The target is the IIB component of a cellobiose PTS family porter from *Anaerococcus*.

Target sequence: MKNVMLICNAGMSSSVMAKKTTKFLQEKGEDIQVDATTVASADKVFTSDKYDLILVSPQIRMKFDEFSKKAEKNNKKLAQVPFNAYAPIPSGVEAMAKIVLENI

Starting nanobody, numbered sequentially: QVQLQESGGGLVQAGGSLRLSCTTSGFTYSIAIDSWFRQAPGEEREFVGAIYTDGGSTDYADSVKGRFTISRDNAKNTFYLQMNSLKTEDTAVYYCARFSYGPGGPDFYVWGQGTQVTVSS

Here is the predicted structure of the unmutated complex.
Amino acid sequence: MKNVMLICNAGMSSSVMAKKTTKFLQEKGEDIQVDATTVASADKVFTSDKYDLILVSPQIRMKFDEFSKKAEKNNKKLAQVPFNAYAPIPSGVEAMAKIVLENI
Amino acid sequence: QVQLQESGGGLVQAGGSLRLSCTTSGFTYSIAIDSWFRQAPGEEREFVGAIYTDGGSTDYADSVKGRFTISRDNAKNTFYLQMNSLKTEDTAVYYCARFSYGPGGPDFYVWGQGTQVTVSS
Repeated sequence: MKNVMLICNAGMSSSVMAKKTTKFLQEKGEDIQVDATTVASADKVFTSDKYDLILVSPQIRMKFDEFSKKAEKNNKKLAQVPFNAYAPIPSGVEAMAKIVLENI
Repeated sequence: QVQLQESGGGLVQAGGSLRLSCTTSGFTYSIAIDSWFRQAPGEEREFVGAIYTDGGSTDYADSVKGRFTISRDNAKNTFYLQMNSLKTEDTAVYYCARFSYGPGGPDFYVWGQGTQVTVSS
């Protein structure tokens, strides 16, 4: 099992995207789980040993440089999610799954 | 209650141009991403492009890059999709959407009802 954390601002869209992306990946035979959390809890994500990849949602793209420094310090993989991969529709889910597979 | 309404759809010949409008009304957050999606018959809804309201940055699907342009008129609470060099493959119902977000508040999509674009050969 590989674990991915999507860091977002707040709200329902990130939980929906995380669930849909996990389902898509597992239906393709990938043993990968995607979860979501907020910026307020981000430091725990970077210091945890659980996560094989960290994703930055489009609404917090201005924090990417800050998070890149934390990822480097903690030897974590980090990727920016573009808006087209964040929409909770089949093409968005497929795009997010592609980002996961390309960066994990 | 945020409401989105598309207009400007219709029938156009391949190679032609068409401009869609999305007028927004009701309450909105100060931070948003305005976007266009489309759904062809028998297909899933797909992303076309987006514009950020805070700086005007844009993103486009590869299939429309160089042909479609998104713009915004804040005074009219309207954003646009300019479609040039249209192909029969661009035939779809086009939906506008707003992804609203802000500090500590919920984030979510609001969708318009859609406008038909038909590109004939």

All structures and changes in binding described here are computed predictions, and none has been measured.

The first trial puts arginine in place of Ser35, a CDR1 residue that rests against target Phe83. The variant scores below the starting design, which remains the reference. No reliable bound arrangement emerges, but a long, charged side chain plausibly fits poorly beside that aromatic ring.

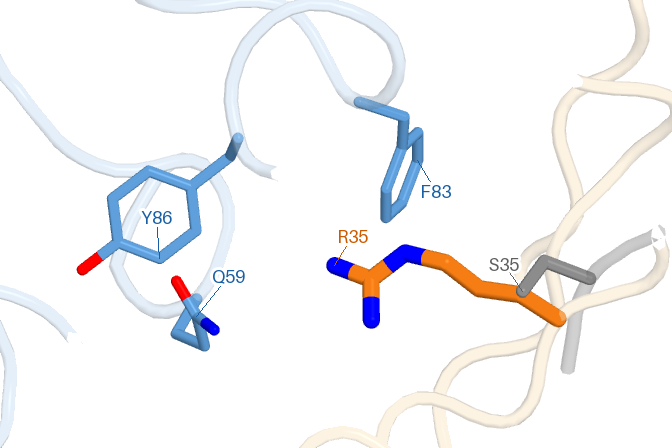
Arginine (orange) in place of binder Ser35 (gray), with target Gln59, Phe83 and Tyr86 (blue). Only one of the repeated predictions is pictured each time, with dashes for its possible hydrogen bonds; the text counts only contacts that most of the models share.

The second trial has proline in place of Ala50, which touches target Phe83, and leucine in place of Phe99, which reaches from CDR3 to target Ser13, Gln59, Phe83 and Tyr86. Predicted affinity is essentially unchanged, and neither mutation is kept. The proline still meets Phe83, while the leucine retains only Phe83 and Tyr86. The two could be individually neutral or could cancel out.

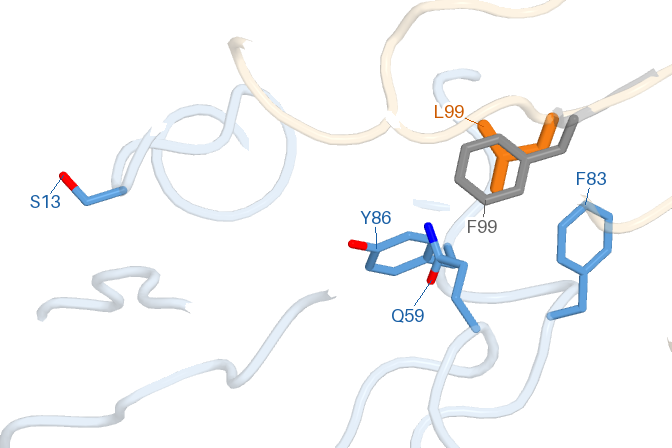
Leucine in place of binder Phe99, with target Ser13, Gln59, Phe83 and Tyr86.

Next come lysine in place of Asp54, which forms a salt bridge with target Arg61, and valine in place of Tyr109, which lies against target Phe83, Ala87 and Pro88. The pair comes out behind in the prediction and has no dependable pose. Lysine may repel the arginine, and valine may be too short for its patch.

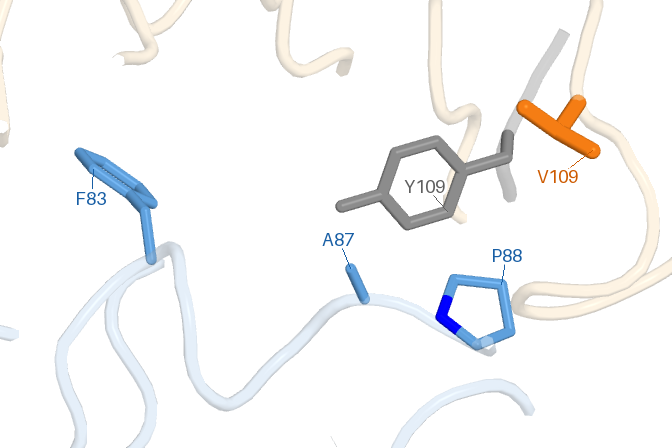
Valine in place of binder Tyr109, with target Phe83, Ala87 and Pro88.

The fourth trial places aspartate in place of Gly55, a CDR2 residue with no lasting target contact. Predicted affinity increases greatly, and this variant becomes the reference. Asp55 joins binder Asp54 in pairing with target Arg61. The second salt bridge probably explains the gain, outweighing a lost contact between binder Ala50 and target Phe83.

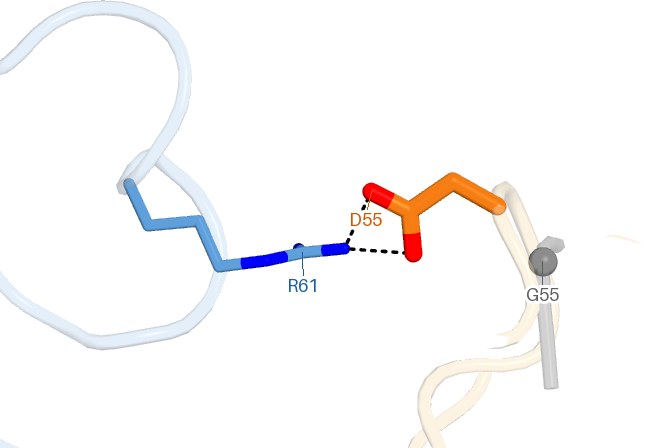
Aspartate in place of binder Gly55, with target Arg61.

Two CDR3 mutations follow: arginine in place of Gly105, which grazes target Ala10 and Gly11, and threonine in place of Asp107, which hydrogen-bonds to the backbone and side chain of target Ser13. This design scores below the reference. Arginine only brushes Ala10, and threonine keeps just the side-chain bond. Losing the backbone bond may matter, though the added positive charge could also contribute.

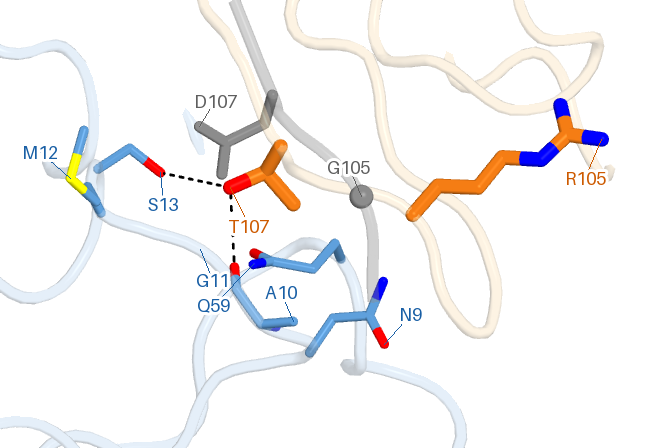
Threonine in place of binder Asp107 and arginine in place of Gly105, with target Ala10, Gly11 and Ser13.

The sixth trial combines isoleucine in place of Ser35, beside target Phe83, with tyrosine in place of Asp55, a partner of target Arg61. Predicted affinity decreases sharply. The binder cannot be placed with confidence, but tyrosine cannot supply the salt bridge, and branched isoleucine may crowd Phe83.

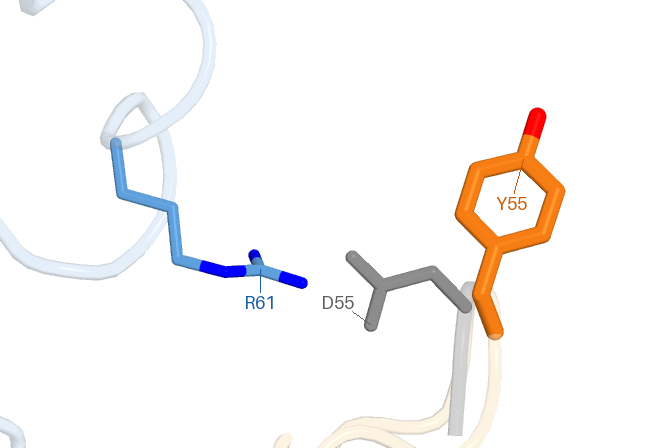
Tyrosine in place of binder Asp55, laid onto the reference pose, with target Arg61.

Leucine in place of Phe99 is now tried alone, where the phenylalanine contacts target Ser13, Phe83 and Tyr86. It comes out ahead in the prediction and is carried forward. Leucine meets target Gln59, Phe83 and Tyr86, while binder Ile33 gains contact with target Pro58 and binder Asp107 settles against target Ser13. A smaller hydrophobic side chain may let its neighbours sit closer. The second trial included Pro50 and lacked Asp55, either of which could explain its different result.

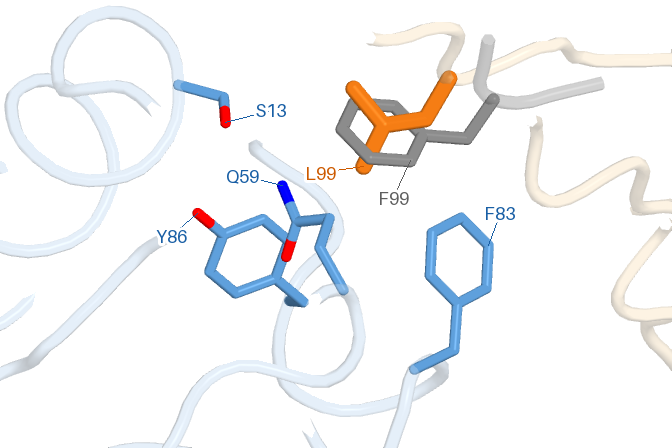
Leucine in place of binder Phe99, with target Ser13, Gln59, Phe83 and Tyr86.

The eighth trial has glutamate in place of Gly105, which only skims target Ala10, and methionine in place of Tyr109, which covers target Phe83, Ala87 and Pro88. Predicted affinity increases, and both mutations enter the reference. Glutamate finds no steady partner and methionine keeps only Phe83, but binder Phe47 and Ala50 now also reach that ring. Flexible methionine may allow tighter packing there, although neither mutation can be credited alone.

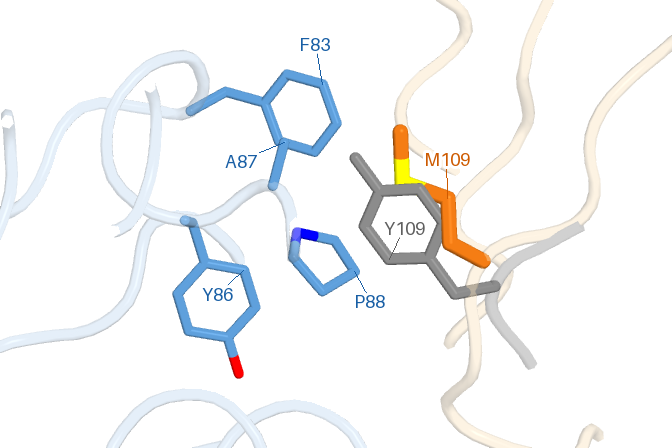
Methionine in place of binder Tyr109, with target Phe83, Ala87 and Pro88.

Arginine in place of Tyr52, a CDR2 residue lying against target Pro58 and Arg61, is paired with glycine in place of Pro106, which has no stable target contact. The variant scores far below the reference and yields no trustworthy pose. A positive charge beside Arg61 is probably unfavorable, and glycine may loosen CDR3.

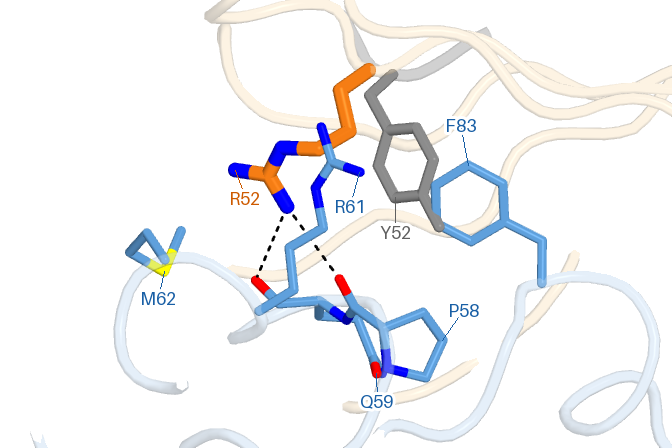
Arginine in place of binder Tyr52, with target Pro58 and Arg61.

The tenth trial uses valine in place of Ile33, which touches target Pro58 and Phe83, and glycine in place of Tyr52, next to target Pro58 and Arg61. It comes out far behind in the prediction. Valine keeps both contacts, but glycine hardly reaches the target, and binder Ser35, Phe37 and Leu99 all lose Phe83. Removing the tyrosine ring may undermine the surrounding packing, despite new CDR3 contacts with target Gln59 and Ile60.

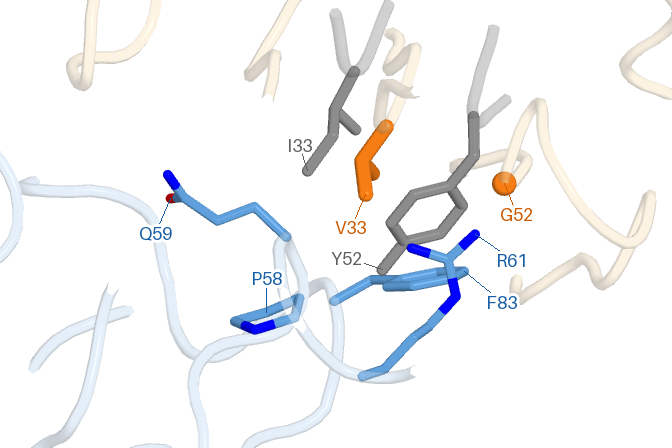
Valine in place of binder Ile33 and glycine in place of Tyr52, with target Pro58, Arg61 and Phe83.

In CDR3, asparagine goes in place of Asp107, now hydrogen-bonded to target Ser13 and Gln59, and tryptophan in place of Phe108, which grazes Ser13. Predicted affinity decreases. Asparagine bonds to Ser13 through its own backbone and loses Gln59, while tryptophan reaches target Met12. The added hydrophobic contact may not repay the loss of the aspartate's bonds.

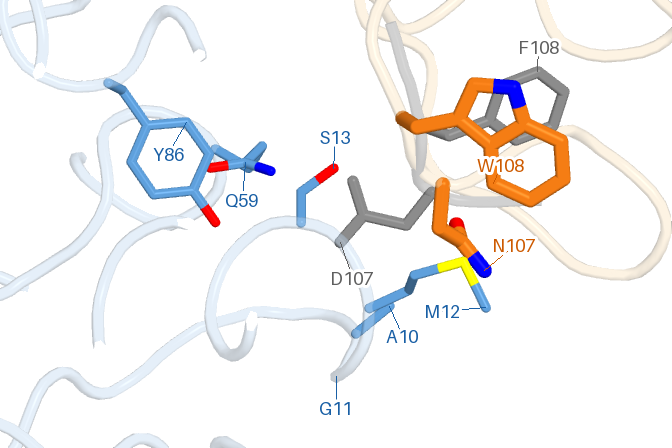
Asparagine in place of binder Asp107 and tryptophan in place of Phe108, with target Met12, Ser13 and Gln59.

The twelfth trial puts phenylalanine in place of Tyr52, against target Pro58 and Arg61. It scores about level with the reference and is not adopted. Both contacts persist, suggesting that the hydroxyl contributes little.

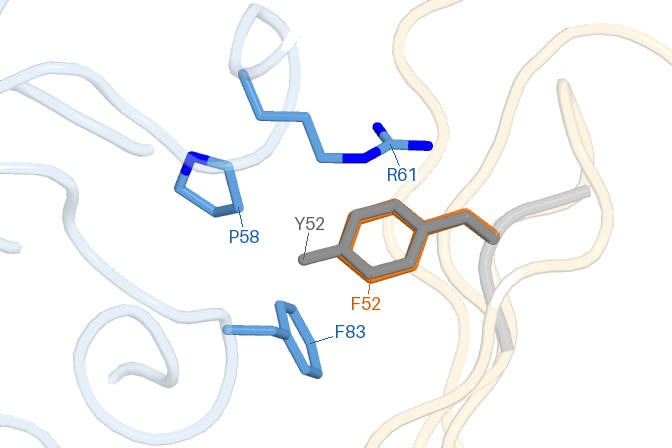
Phenylalanine in place of binder Tyr52, with target Pro58, Arg61 and Phe83.

Phenylalanine in place of Tyr52 is then combined with aspartate in place of Tyr101, which leans on target Gln59. The combination comes out behind in the prediction. Phenylalanine keeps its contacts, but the new aspartate only skirts the target, and binder Asp107 loses its bond to Gln59. Since phenylalanine alone is neutral, the mutation at 101 is the likely cause.

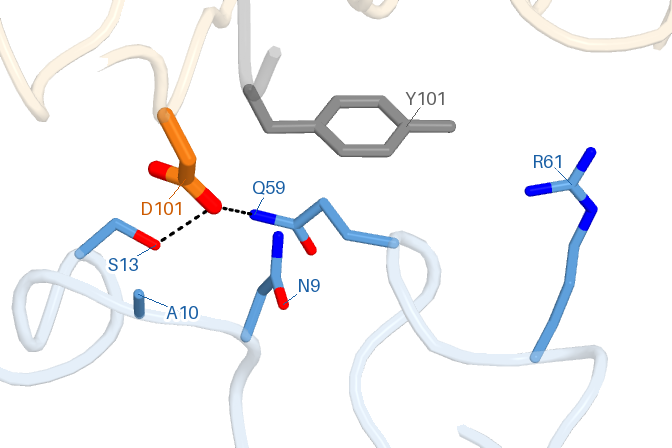
Aspartate in place of binder Tyr101, with target Asn9, Ala10, Ser13 and Gln59.

With tryptophan in place of Tyr52, again beside target Pro58 and Arg61, predicted affinity holds about steady, and the reference keeps tyrosine. Tryptophan hydrogen-bonds to the Pro58 backbone and lies against target Arg61 and Phe83. The site appears to accept different aromatic rings about equally.

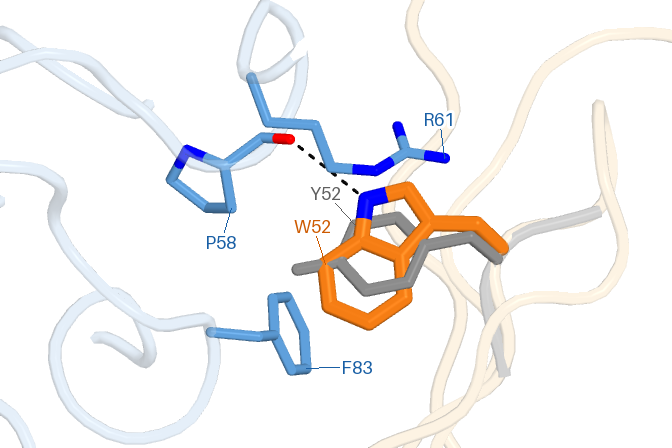
Tryptophan in place of binder Tyr52, with target Pro58, Arg61 and Phe83.

The fifteenth trial has phenylalanine in place of Ser35, which adjoins target Phe83. The decrease in predicted affinity is large. The new ring touches target Phe83 and Ala87, but the binder shifts, separating its Ile33, Phe37 and Glu44 from target Pro58, Phe83 and Pro90, respectively. The ring seems too bulky for the original fit.

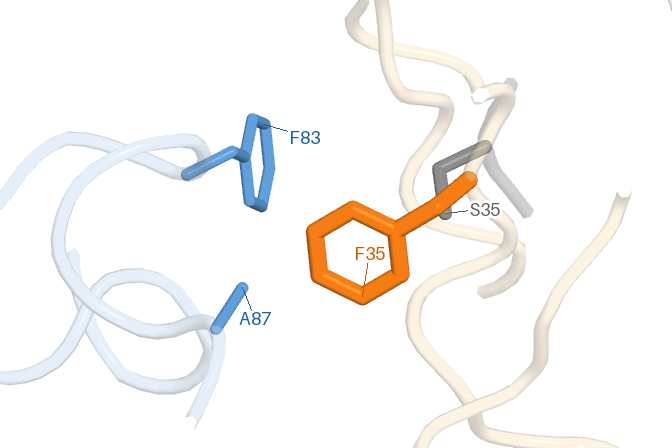
Phenylalanine in place of binder Ser35, with target Phe83 and Ala87.

Leucine in place of Ile33 changes the branching of a side chain that meets target Pro58 and Phe83. The variant scores below the reference. Both contacts remain, and binder Pro106 gains one with target Met12, so the contacts do not explain the result.

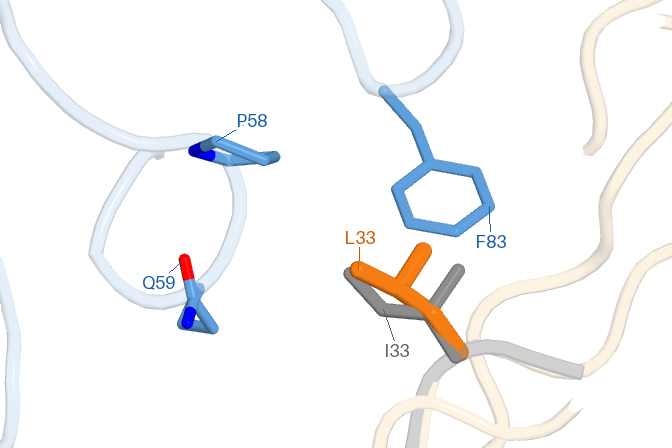
Leucine in place of binder Ile33, with target Pro58, Gln59 and Phe83.

The seventeenth trial sets valine in place of Tyr52, beside target Pro58 and Arg61, and serine in place of Leu99, which contacts target Gln59, Phe83 and Tyr86. This design comes out far behind in the prediction, and its pose is uncertain. Both mutations remove nonpolar surface, probably leaving gaps at the interface.

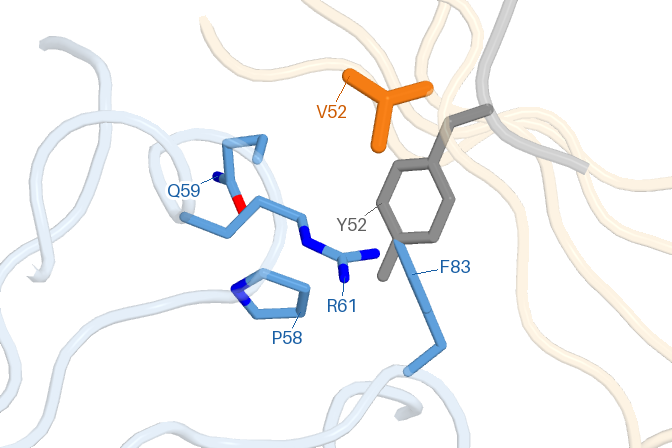
Valine in place of binder Tyr52, with target Pro58 and Arg61.

Tyrosine in place of Ser35, next to target Phe83, is tried with alanine in place of Asp55, which pairs with target Arg61. Predicted affinity decreases. Tyrosine touches target Phe83 and Ala87 and hydrogen-bonds to the Phe83 backbone, but the binder shifts and its Phe37 loses both residues. Alanine gives up the salt bridge and merely brushes target Met62. The hydrogen bond may explain why the loss is milder than with phenylalanine at 35.

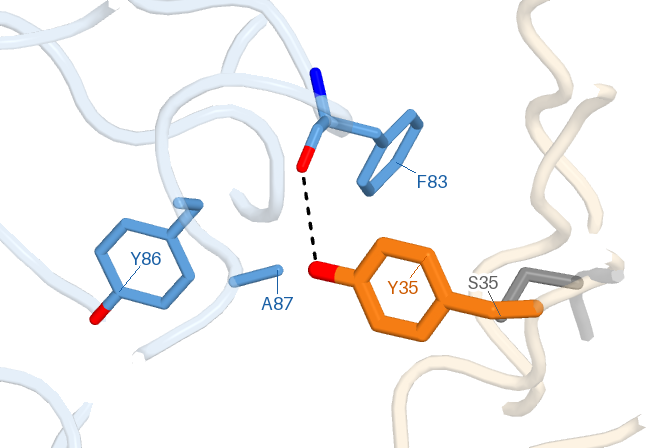
Tyrosine in place of binder Ser35, with target Phe83, Tyr86 and Ala87.

The best design is that of the eighth trial, with aspartate in place of Gly55, leucine in place of Phe99, glutamate in place of Gly105 and methionine in place of Tyr109. Its predicted affinity is far above that of the start, and its interface is confidently modelled.

Final nanobody: QVQLQESGGGLVQAGGSLRLSCTTSGFTYSIAIDSWFRQAPGEEREFVGAIYTDDGSTDYADSVKGRFTISRDNAKNTFYLQMNSLKTEDTAVYYCARLSYGPGEPDFMVWGQGTQVTVSS

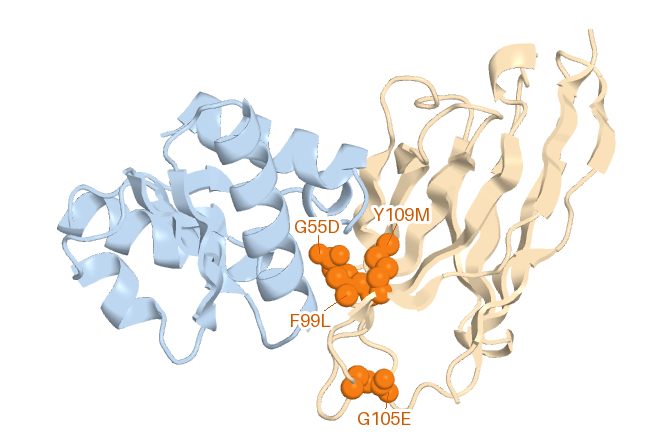
The final complex, with the target pale blue, the binder pale orange and side chains that differ from the start as orange spheres.

Against this target, the predictions favor a binder that surrounds target Phe83 with a close-fitting, mostly hydrophobic surface made of Ile33, Ser35, Phe37, Phe47, Ala50, Leu99 and Met109. Isoleucine is preferred to leucine at 33, leucine to phenylalanine at 99, and small serine to arginine or phenylalanine at 35. Framework Glu44, Arg45 and Trp111 extend the interface to target Ile89, Pro90 and Ser91, though no trial tests them.

The predictions also favor aspartates at binder positions 54 and 55 and an aromatic ring at 52, all facing target Arg61, along with Tyr101 against target Gln59 and Asp107 bonded to target Ser13 and Gln59. They disfavor bulk at 35 and, judging from paired mutations, positive charge near Arg61, small side chains at 52 or 99, and loss of the carboxylate at 107.